The target, a DUF2093 domain-containing protein, poses a problem of mixed chemistry. Its site sets aromatic rings and prolines among charged side chains and exposed loop backbone, so a binder has to cover nonpolar surface while compensating any polar groups it takes away from water.

Target sequence: MNMHTPSPLPGQAIIHYGDGDYTLMRPGKFVICAVSGKQIPLEALKYWDPRTQEAYAGPEEATQAWKRRNP

Starting binder, an 84-residue minibinder: SYLTIEEAIIMNESIEIDENGEPYIRLQFILLINGKYADFYLYLRKDGKEYYRFEYDASPNLILTDEEAEEIAKQLLEFVNANQ

Structure prediction before any mutation:
């Protein structure tokens, strides 16, 4: 298998993140935090950035990513 | 008050429609208050000048009175109005 685009893990959702909400593109149970690499259950998904299409596991990770984008 | 807002970022801003079909602006803030994180949400009419509702979800170790939470919401609105 080519490594140019990693296959999603079993149960991993693919999401389009919008302003204030998101749309499931592929059903699943979790996404991956862009900062920590941890799995985020969709029920606990509260933080994302529509511009980068990143999700974050918690407020620490979301703030860290924000600061990197806004030095 | 003895509460210190150490950091505040706007995580999300959206225009949404309430159950009566009226538009509102929803702002999601991530705050760092006395070393602990909280999510605050302001709900503004579309003119953006006043909030009609706020909500928050704070870390278990961060206990806010209703008065403290309302004061924070007012400070967030002032911050938004001063920077936009």
């Amino acid at each position: 298998m080519n490594m140019h685009t990693p296959s999603p893990l079993p149960g991993q959702a693919i999401i389009h993140y919008g302003d204030g909400d998101y749309t499931l593109m592929r059903p699943g149970k979790f996404v991956i935090c862009a900062v920590s690499g941890k799995q985020i259950p969709l029920e606990a998904l509260k933080y994302w950035d529509p511009r980068t299409q990143e999700a974050y596991a918690g407020p620490e990770e979301a703030t860290q990513a924000w600061k990197r984008r806004n030095p | 008050s003895y509460l210190t807002i150490e950091e505040a970022i706007i995580m999300n801003e959206s225009i949404e429609i309430d159950e009566n079909g009226e538009p509102y602006i929803r702002l999601q803030f991530i705050l760092l208050i006395n070393g602990k994180y909280a999510d605050f949400y302001l709900y503004l009419r579309k003119d953006g000048k006043e909030y009609y509702r706020f909500e928050y979800d704070a870390s278990p170790n961060l206990i806010l009175t209703d008065e403290e939470a309302e004061e924070i919401a007012k400070q967030l609105l002032e911050f938004v109005n001063a920077n936009q």

All structures and binding outcomes here are computed, and none comes from an assay. Each design makes one mutation in the parent sequence, meaning the best binder so far, and is compared with it. Mutated positions always belong to the binder, which meets the target with its β-strands.

## Design 1: Leu37

The first design puts leucine in place of Tyr37, a third-strand residue whose ring rests against the target's helical Pro59 and Glu60. The mutation is predicted to weaken binding greatly. The calculation can no longer place the binder reliably, which suggests that a smaller, branched side chain cannot substitute for a flat ring here.

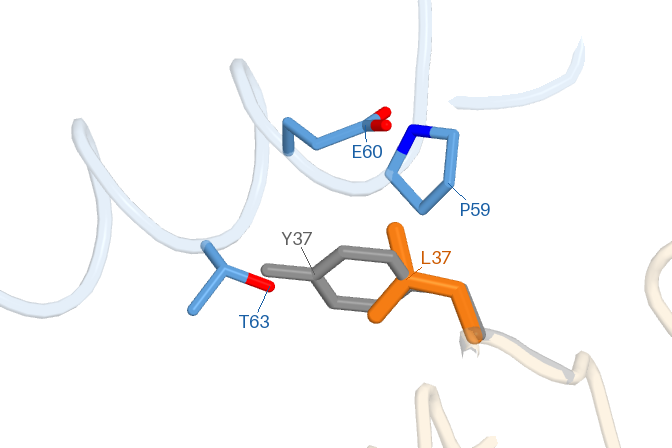
Leucine (orange) in place of Tyr37 (gray), overlaid on the parent's pose, with target Pro59, Glu60 and Thr63 (blue). These views use one predicted model apiece and draw its polar contacts as dashes; the text goes by what most predictions agree on, which may be fewer bonds.

## Design 2: Trp37

This design has tryptophan in place of Tyr37, again opposite the target's Pro59 and Glu60. The predicted effect is positive, and the design becomes the parent sequence. Trp37 keeps the old packing, reaches the target's Thr63 and forms a hydrogen bond to Glu60. The indole probably suits this helix because it combines a broad face with an NH donor, both of which leucine lacks.

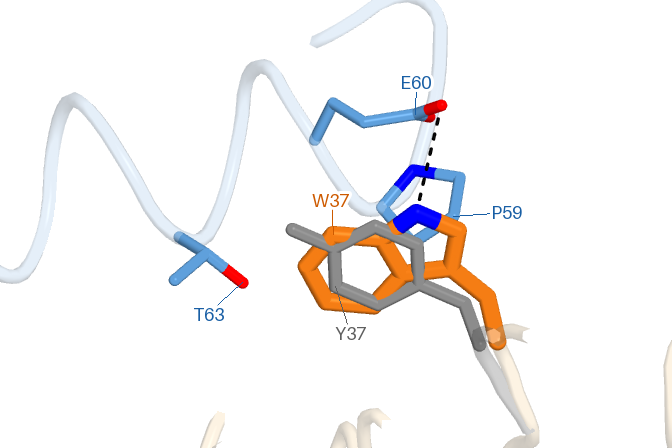
Tryptophan in place of Tyr37, with target Pro59, Glu60 and Thr63.

## Design 3: Asp13

Aspartate in place of Glu13 shortens a first-strand side chain that only grazes the target's Asp19. The mutation is disfavored by the calculation. Asp13 holds its negative charge near that of Asp19, and the binder's Met11 loses contact with the target's Tyr47. Repulsion may contribute, although this design does not separate it from other effects of losing glutamate.

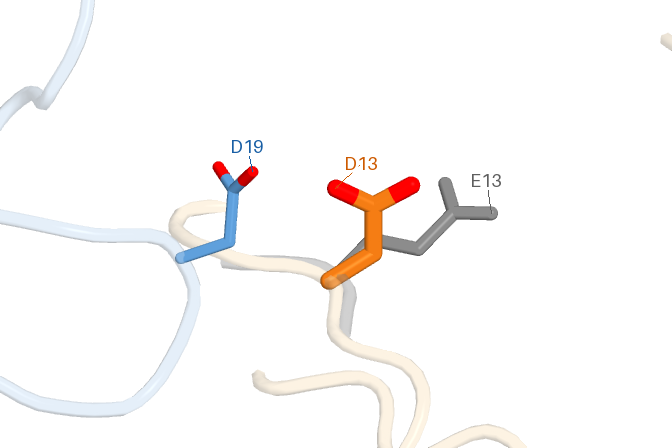
Aspartate in place of Glu13, with target Asp19.

## Design 4: Tyr57

On the fourth strand, tyrosine goes in place of Asp57, which forms a salt bridge with the target's Lys46. This is predicted to be harmful. Tyr57 finds no lasting partner on the target, so the likely cost is an ion pair given up with nothing in return.

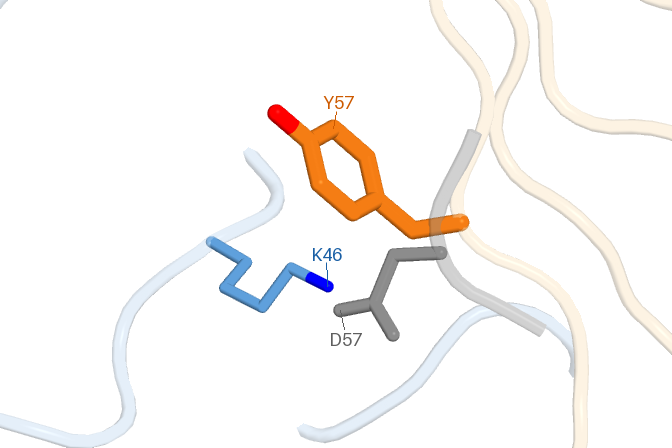
Tyrosine in place of Asp57, with target Lys46.

## Design 5: Asn13

Asparagine in place of Glu13 puts a neutral amide where the parent lightly brushes the target's Asp19. The predicted effect is negative. Asn13 makes the same marginal contact, so the contacts do not explain the result. Since a neutral residue also loses ground, repulsion from Asp19 cannot be the whole story at this position.

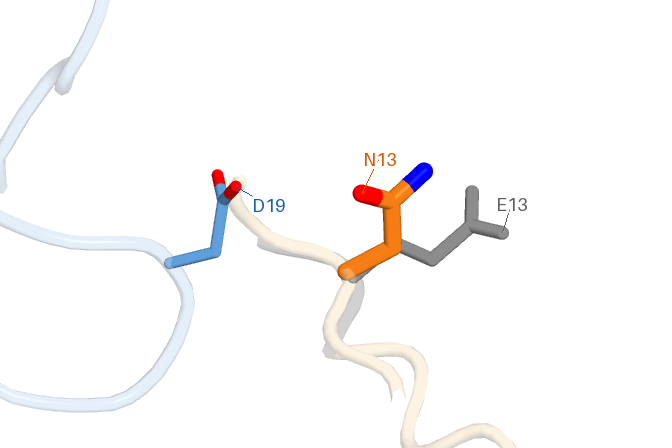
Asparagine in place of Glu13, with target Asp19.

## Design 6: Glu9

This design puts glutamate in place of Ile9, a first-strand residue lying against Thr63 and Trp66 on the target's helix. It is predicted to be severely damaging, and no dependable binding arrangement emerges. A carboxylate is costly to strip of water, and it is probably a poor match for the surface that isoleucine covers.

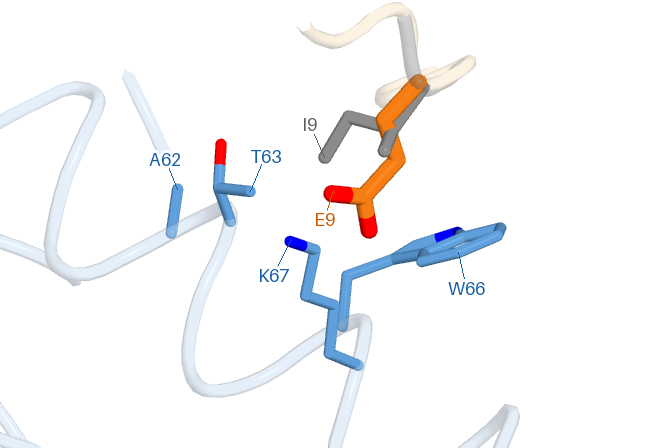
Glutamate in place of Ile9, overlaid on the parent's pose, with target Ala62, Thr63, Trp66 and Lys67.

## Design 7: Lys11

Lysine in place of Met11 changes a first-strand side chain that leans on the target's Tyr47. The calculation strongly disfavors it and leaves the binder's placement uncertain. Both residues are long and flexible, so the likely trouble is the charge brought into a nonpolar contact.

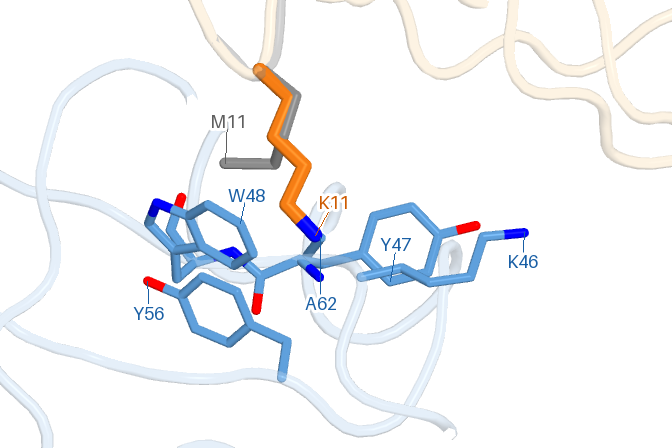
Lysine in place of Met11, overlaid on the parent's pose, with target Lys46, Tyr47, Trp48, Tyr56 and Ala62.

## Design 8: Leu39

Next comes leucine in place of Asp39. This third-strand aspartate forms a salt bridge with the target's Lys46, and it both touches and hydrogen-bonds to Tyr47. The mutation is predicted to weaken binding sharply, with no well-defined complex. Leucine has a similar branched shape but can make neither polar interaction, which points to the carboxylate as the important feature.

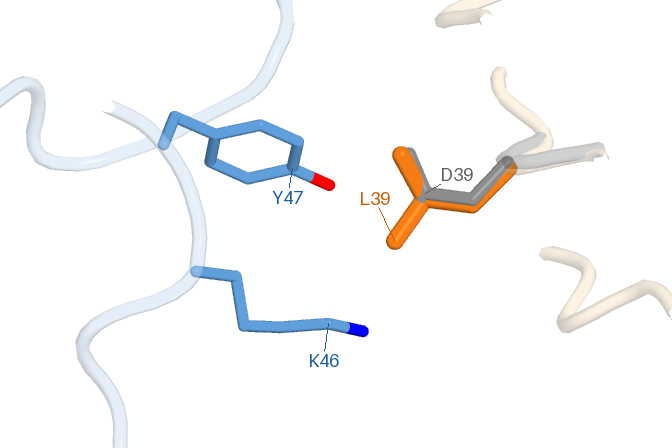
Leucine in place of Asp39, overlaid on the parent's pose, with target Lys46 and Tyr47.

## Design 9: Asn9

Asparagine in place of Ile9 brings an uncharged polar group to the contact with the target's Thr63 and Trp66. The predicted effect is strongly negative. As with glutamate, the binder has no reliable docked position. Taken together, the two mutations suggest that losing isoleucine's nonpolar bulk, and perhaps its preference for strands, matters whether or not a charge is added.

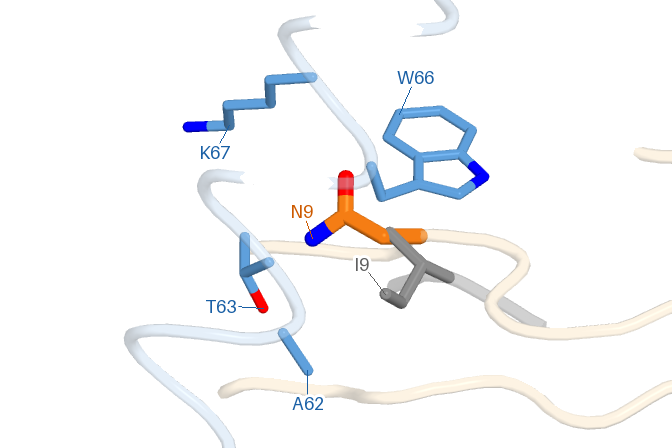
Asparagine in place of Ile9, with target Ala62, Thr63, Trp66 and Lys67.

## Design 10: Glu57

Glutamate in place of Asp57 lengthens an acid paired with the target's Lys46. The mutation is predicted to be tolerated, with about the same result as the parent, so Asp57 stays. Glu57 preserves the salt bridge. Set beside the tyrosine design, this implies that charge matters more here than exact reach.

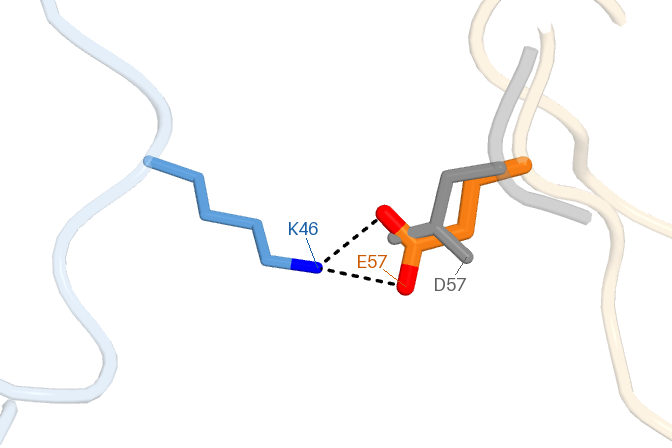
Glutamate in place of Asp57, with target Lys46.

## Design 11: Tyr30

On the second strand, tyrosine goes in place of Ile30, which nestles against the target's Tyr47 and Pro59. This is predicted to be very harmful, and the calculation settles on no trustworthy complex. The space that accommodates isoleucine may be too tight for a long, rigid ring.

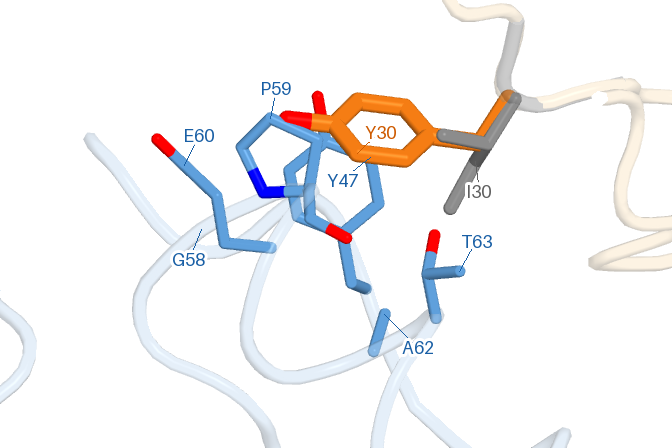
Tyrosine in place of Ile30, overlaid on the parent's pose, with target residues including Tyr47 and Pro59.

## Design 12: Leu13

Leucine in place of Glu13 makes this position, in only faint contact with the target's Asp19, nonpolar. The mutation is predicted to weaken binding greatly, leaving the binding mode unresolved. All three replacements fall short of glutamate, and direct contacts do not say why. An effect on the binder's own conformation is one possibility.

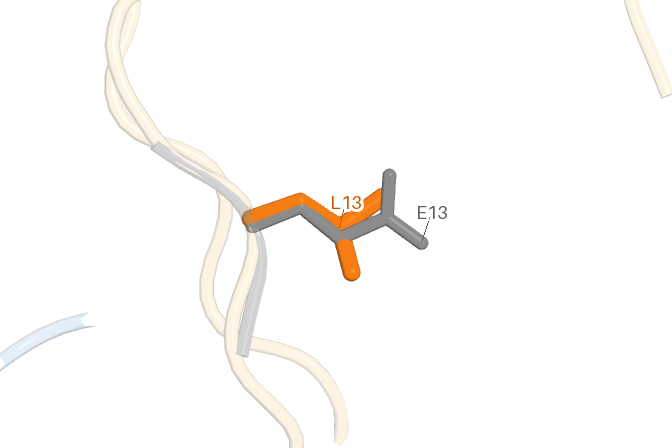
Leucine in place of Glu13, overlaid on the parent's pose, with no target residue near enough to draw.

## Design 13: Arg12

This design has arginine in place of Asn12. In the current parent, that first-strand asparagine only skims the target's Gly18, Asp19, Gly20, Trp48 and Pro50. The mutation is predicted to strengthen binding and is carried forward with Trp37.

Arg12 hydrogen-bonds to the target's backbone at Asp19 and Lys46 and lies against Trp48 and Pro50. Elsewhere, the binder's Ile10 gains a backbone hydrogen bond to the target's Trp66, and the binder's Met11 shifts from Tyr47 to Asp49 on the target. Arginine's reach and its flat, donor-rich guanidinium group probably let it pack and bind backbone carbonyls at once.

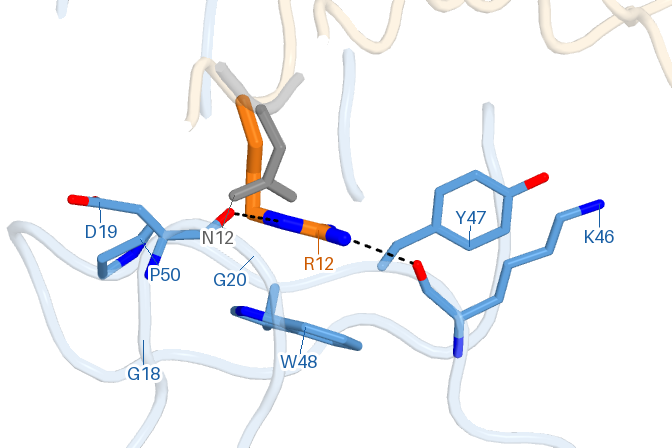
Arginine in place of Asn12, with target residues including Asp19, Lys46, Trp48 and Pro50.

## Design 14: Lys12

Lysine in place of Arg12 keeps the charge of a residue that bonds to the target's Asp19 and Lys46 backbone and covers Trp48 and Pro50. The mutation is strongly disfavored by the calculation. Lys12 retains only the Trp48 contact, and the binder's Met11 parts from the target's Asp49. Positive charge alone appears insufficient without the shape and hydrogen bonding of guanidinium.

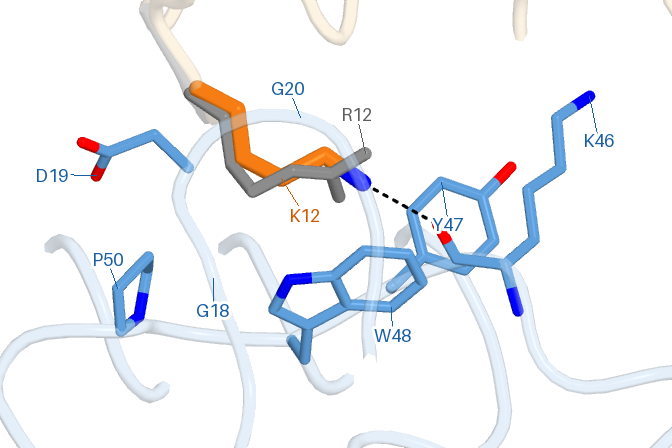
Lysine in place of Arg12, with target residues including Asp19, Lys46, Trp48 and Pro50.

## Design 15: Leu11

Here leucine goes in place of Met11, which now sits against the target's Asp49. The mutation is predicted to be advantageous and joins Trp37 and Arg12 in the parent sequence. Leu11 fits against the target's Tyr47 and Ala62, although the binder's Arg12 gives up its hydrogen bond to the target's Lys46 backbone. A better nonpolar fit from a less flexible side chain plausibly outweighs that loss.

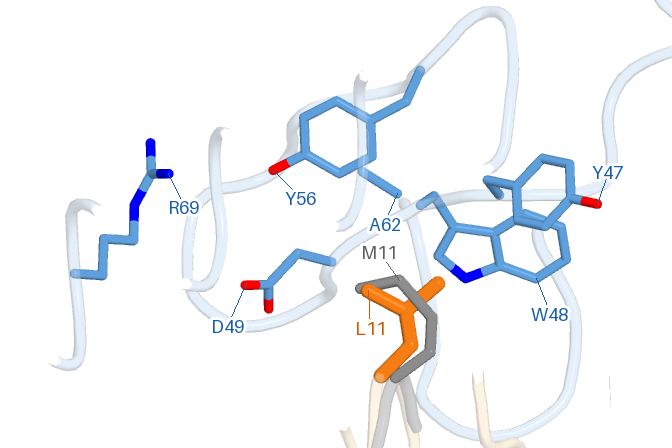
Leucine in place of Met11, with target residues including Tyr47, Asp49 and Ala62.

## Design 16: Gln12

Glutamine in place of Arg12 alters the residue that bonds to the target's Asp19 backbone and rests on Trp48 and Pro50. The predicted effect is negative. Gln12 keeps that packing and hydrogen-bonds to the target's backbone at Gly20 and Trp48 instead. These contacts do not clearly explain the decline, though the shorter, neutral amide may only partly replace guanidinium.

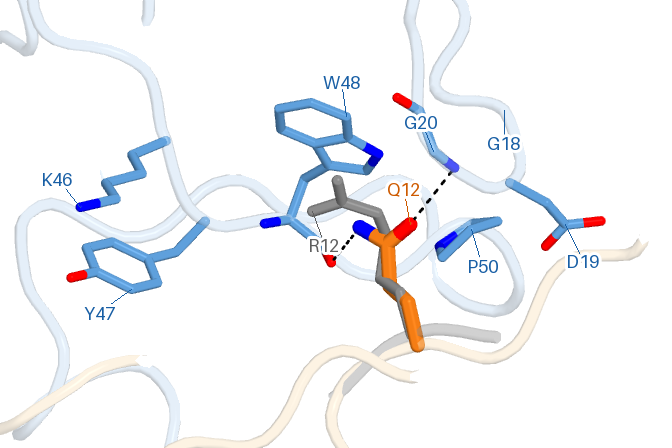
Glutamine in place of Arg12, with target residues including Asp19, Gly20, Trp48 and Pro50.

## Design 17: Val11

Valine in place of Leu11 puts a smaller, β-branched residue where the parent meets the target's Tyr47 and Ala62. This is predicted to be highly damaging. Val11 loses those contacts and only just reaches the target's Trp48, while the binder's Arg12 gains packing against the target's Asp19. Nonpolar character seems to help here only if the side chain is long enough.

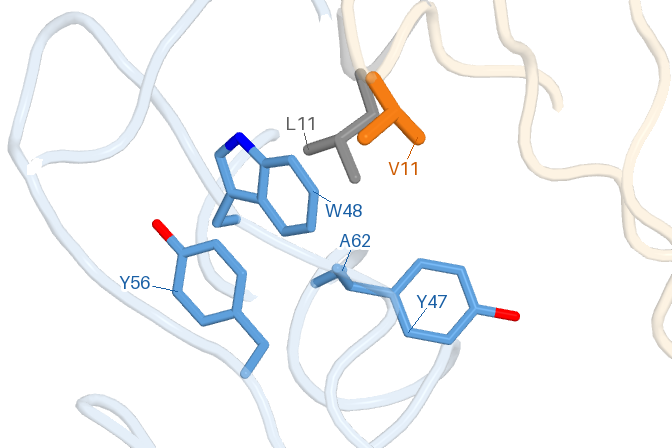
Valine in place of Leu11, with target Tyr47, Trp48, Tyr56 and Ala62.

## Design 18: Met12

Methionine in place of Arg12 offers a long, nonpolar chain where arginine engages the target's Asp19 backbone, Trp48 and Pro50. It is predicted to weaken binding greatly. Met12 touches the same residues but makes no hydrogen bond. Lysine and methionine both lack the backbone bonds and fall far below their parents, whereas glutamine makes such bonds and loses less, suggesting that packing alone is not enough.

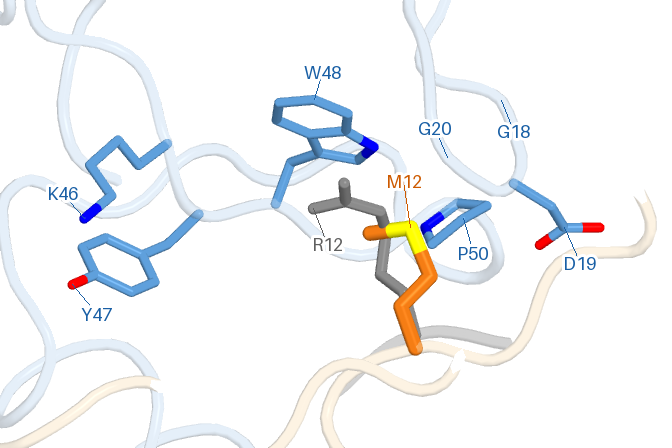
Methionine in place of Arg12, with target residues including Asp19, Trp48 and Pro50.

## What the predictions favor

The best overall is design 15, with leucine in place of Met11, arginine in place of Asn12 and tryptophan in place of Tyr37. Its interface is modelled with confidence, and it is predicted to bind far better than the starting binder.

Final sequence: SYLTIEEAIILRESIEIDENGEPYIRLQFILLINGKWADFYLYLRKDGKEYYRFEYDASPNLILTDEEAEEIAKQLLEFVNANQ

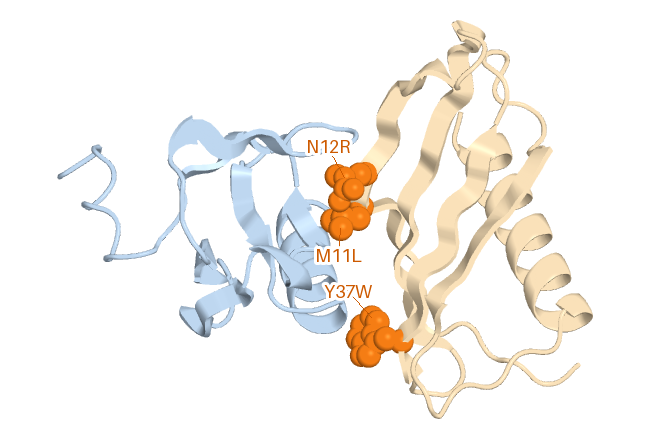
The final complex, with the target pale blue, the binder pale orange and the side chains that differ from the start as orange spheres.

The predictions favor a well-fitted nonpolar center, with the binder's Ile9 on the target's Thr63 and Trp66, Leu11 on Tyr47 and Ala62, and Ile30 on Tyr47 and Pro59. Around it, they favor side chains that both pack and donate hydrogen bonds: tryptophan at 37 for the target's Pro59, Glu60 and Thr63, and arginine at 12 for its Asp19 backbone, Trp48 and Pro50. The target's Lys46 is best met by acids, with aspartate at 39 and either aspartate or glutamate at 57. The binder's Glu7, Ile10, Ser14 and Gln28 also make modelled contacts, but their alternatives are untested.

The calculations argue against polar residues at binder position 9, a charged or short side chain at 11, a large ring at 30, losing the ring at 37, and removing the acids at 39 and 57. They also favor keeping the backbone hydrogen bonding at 12, and retaining Glu13 even though it scarcely meets the target.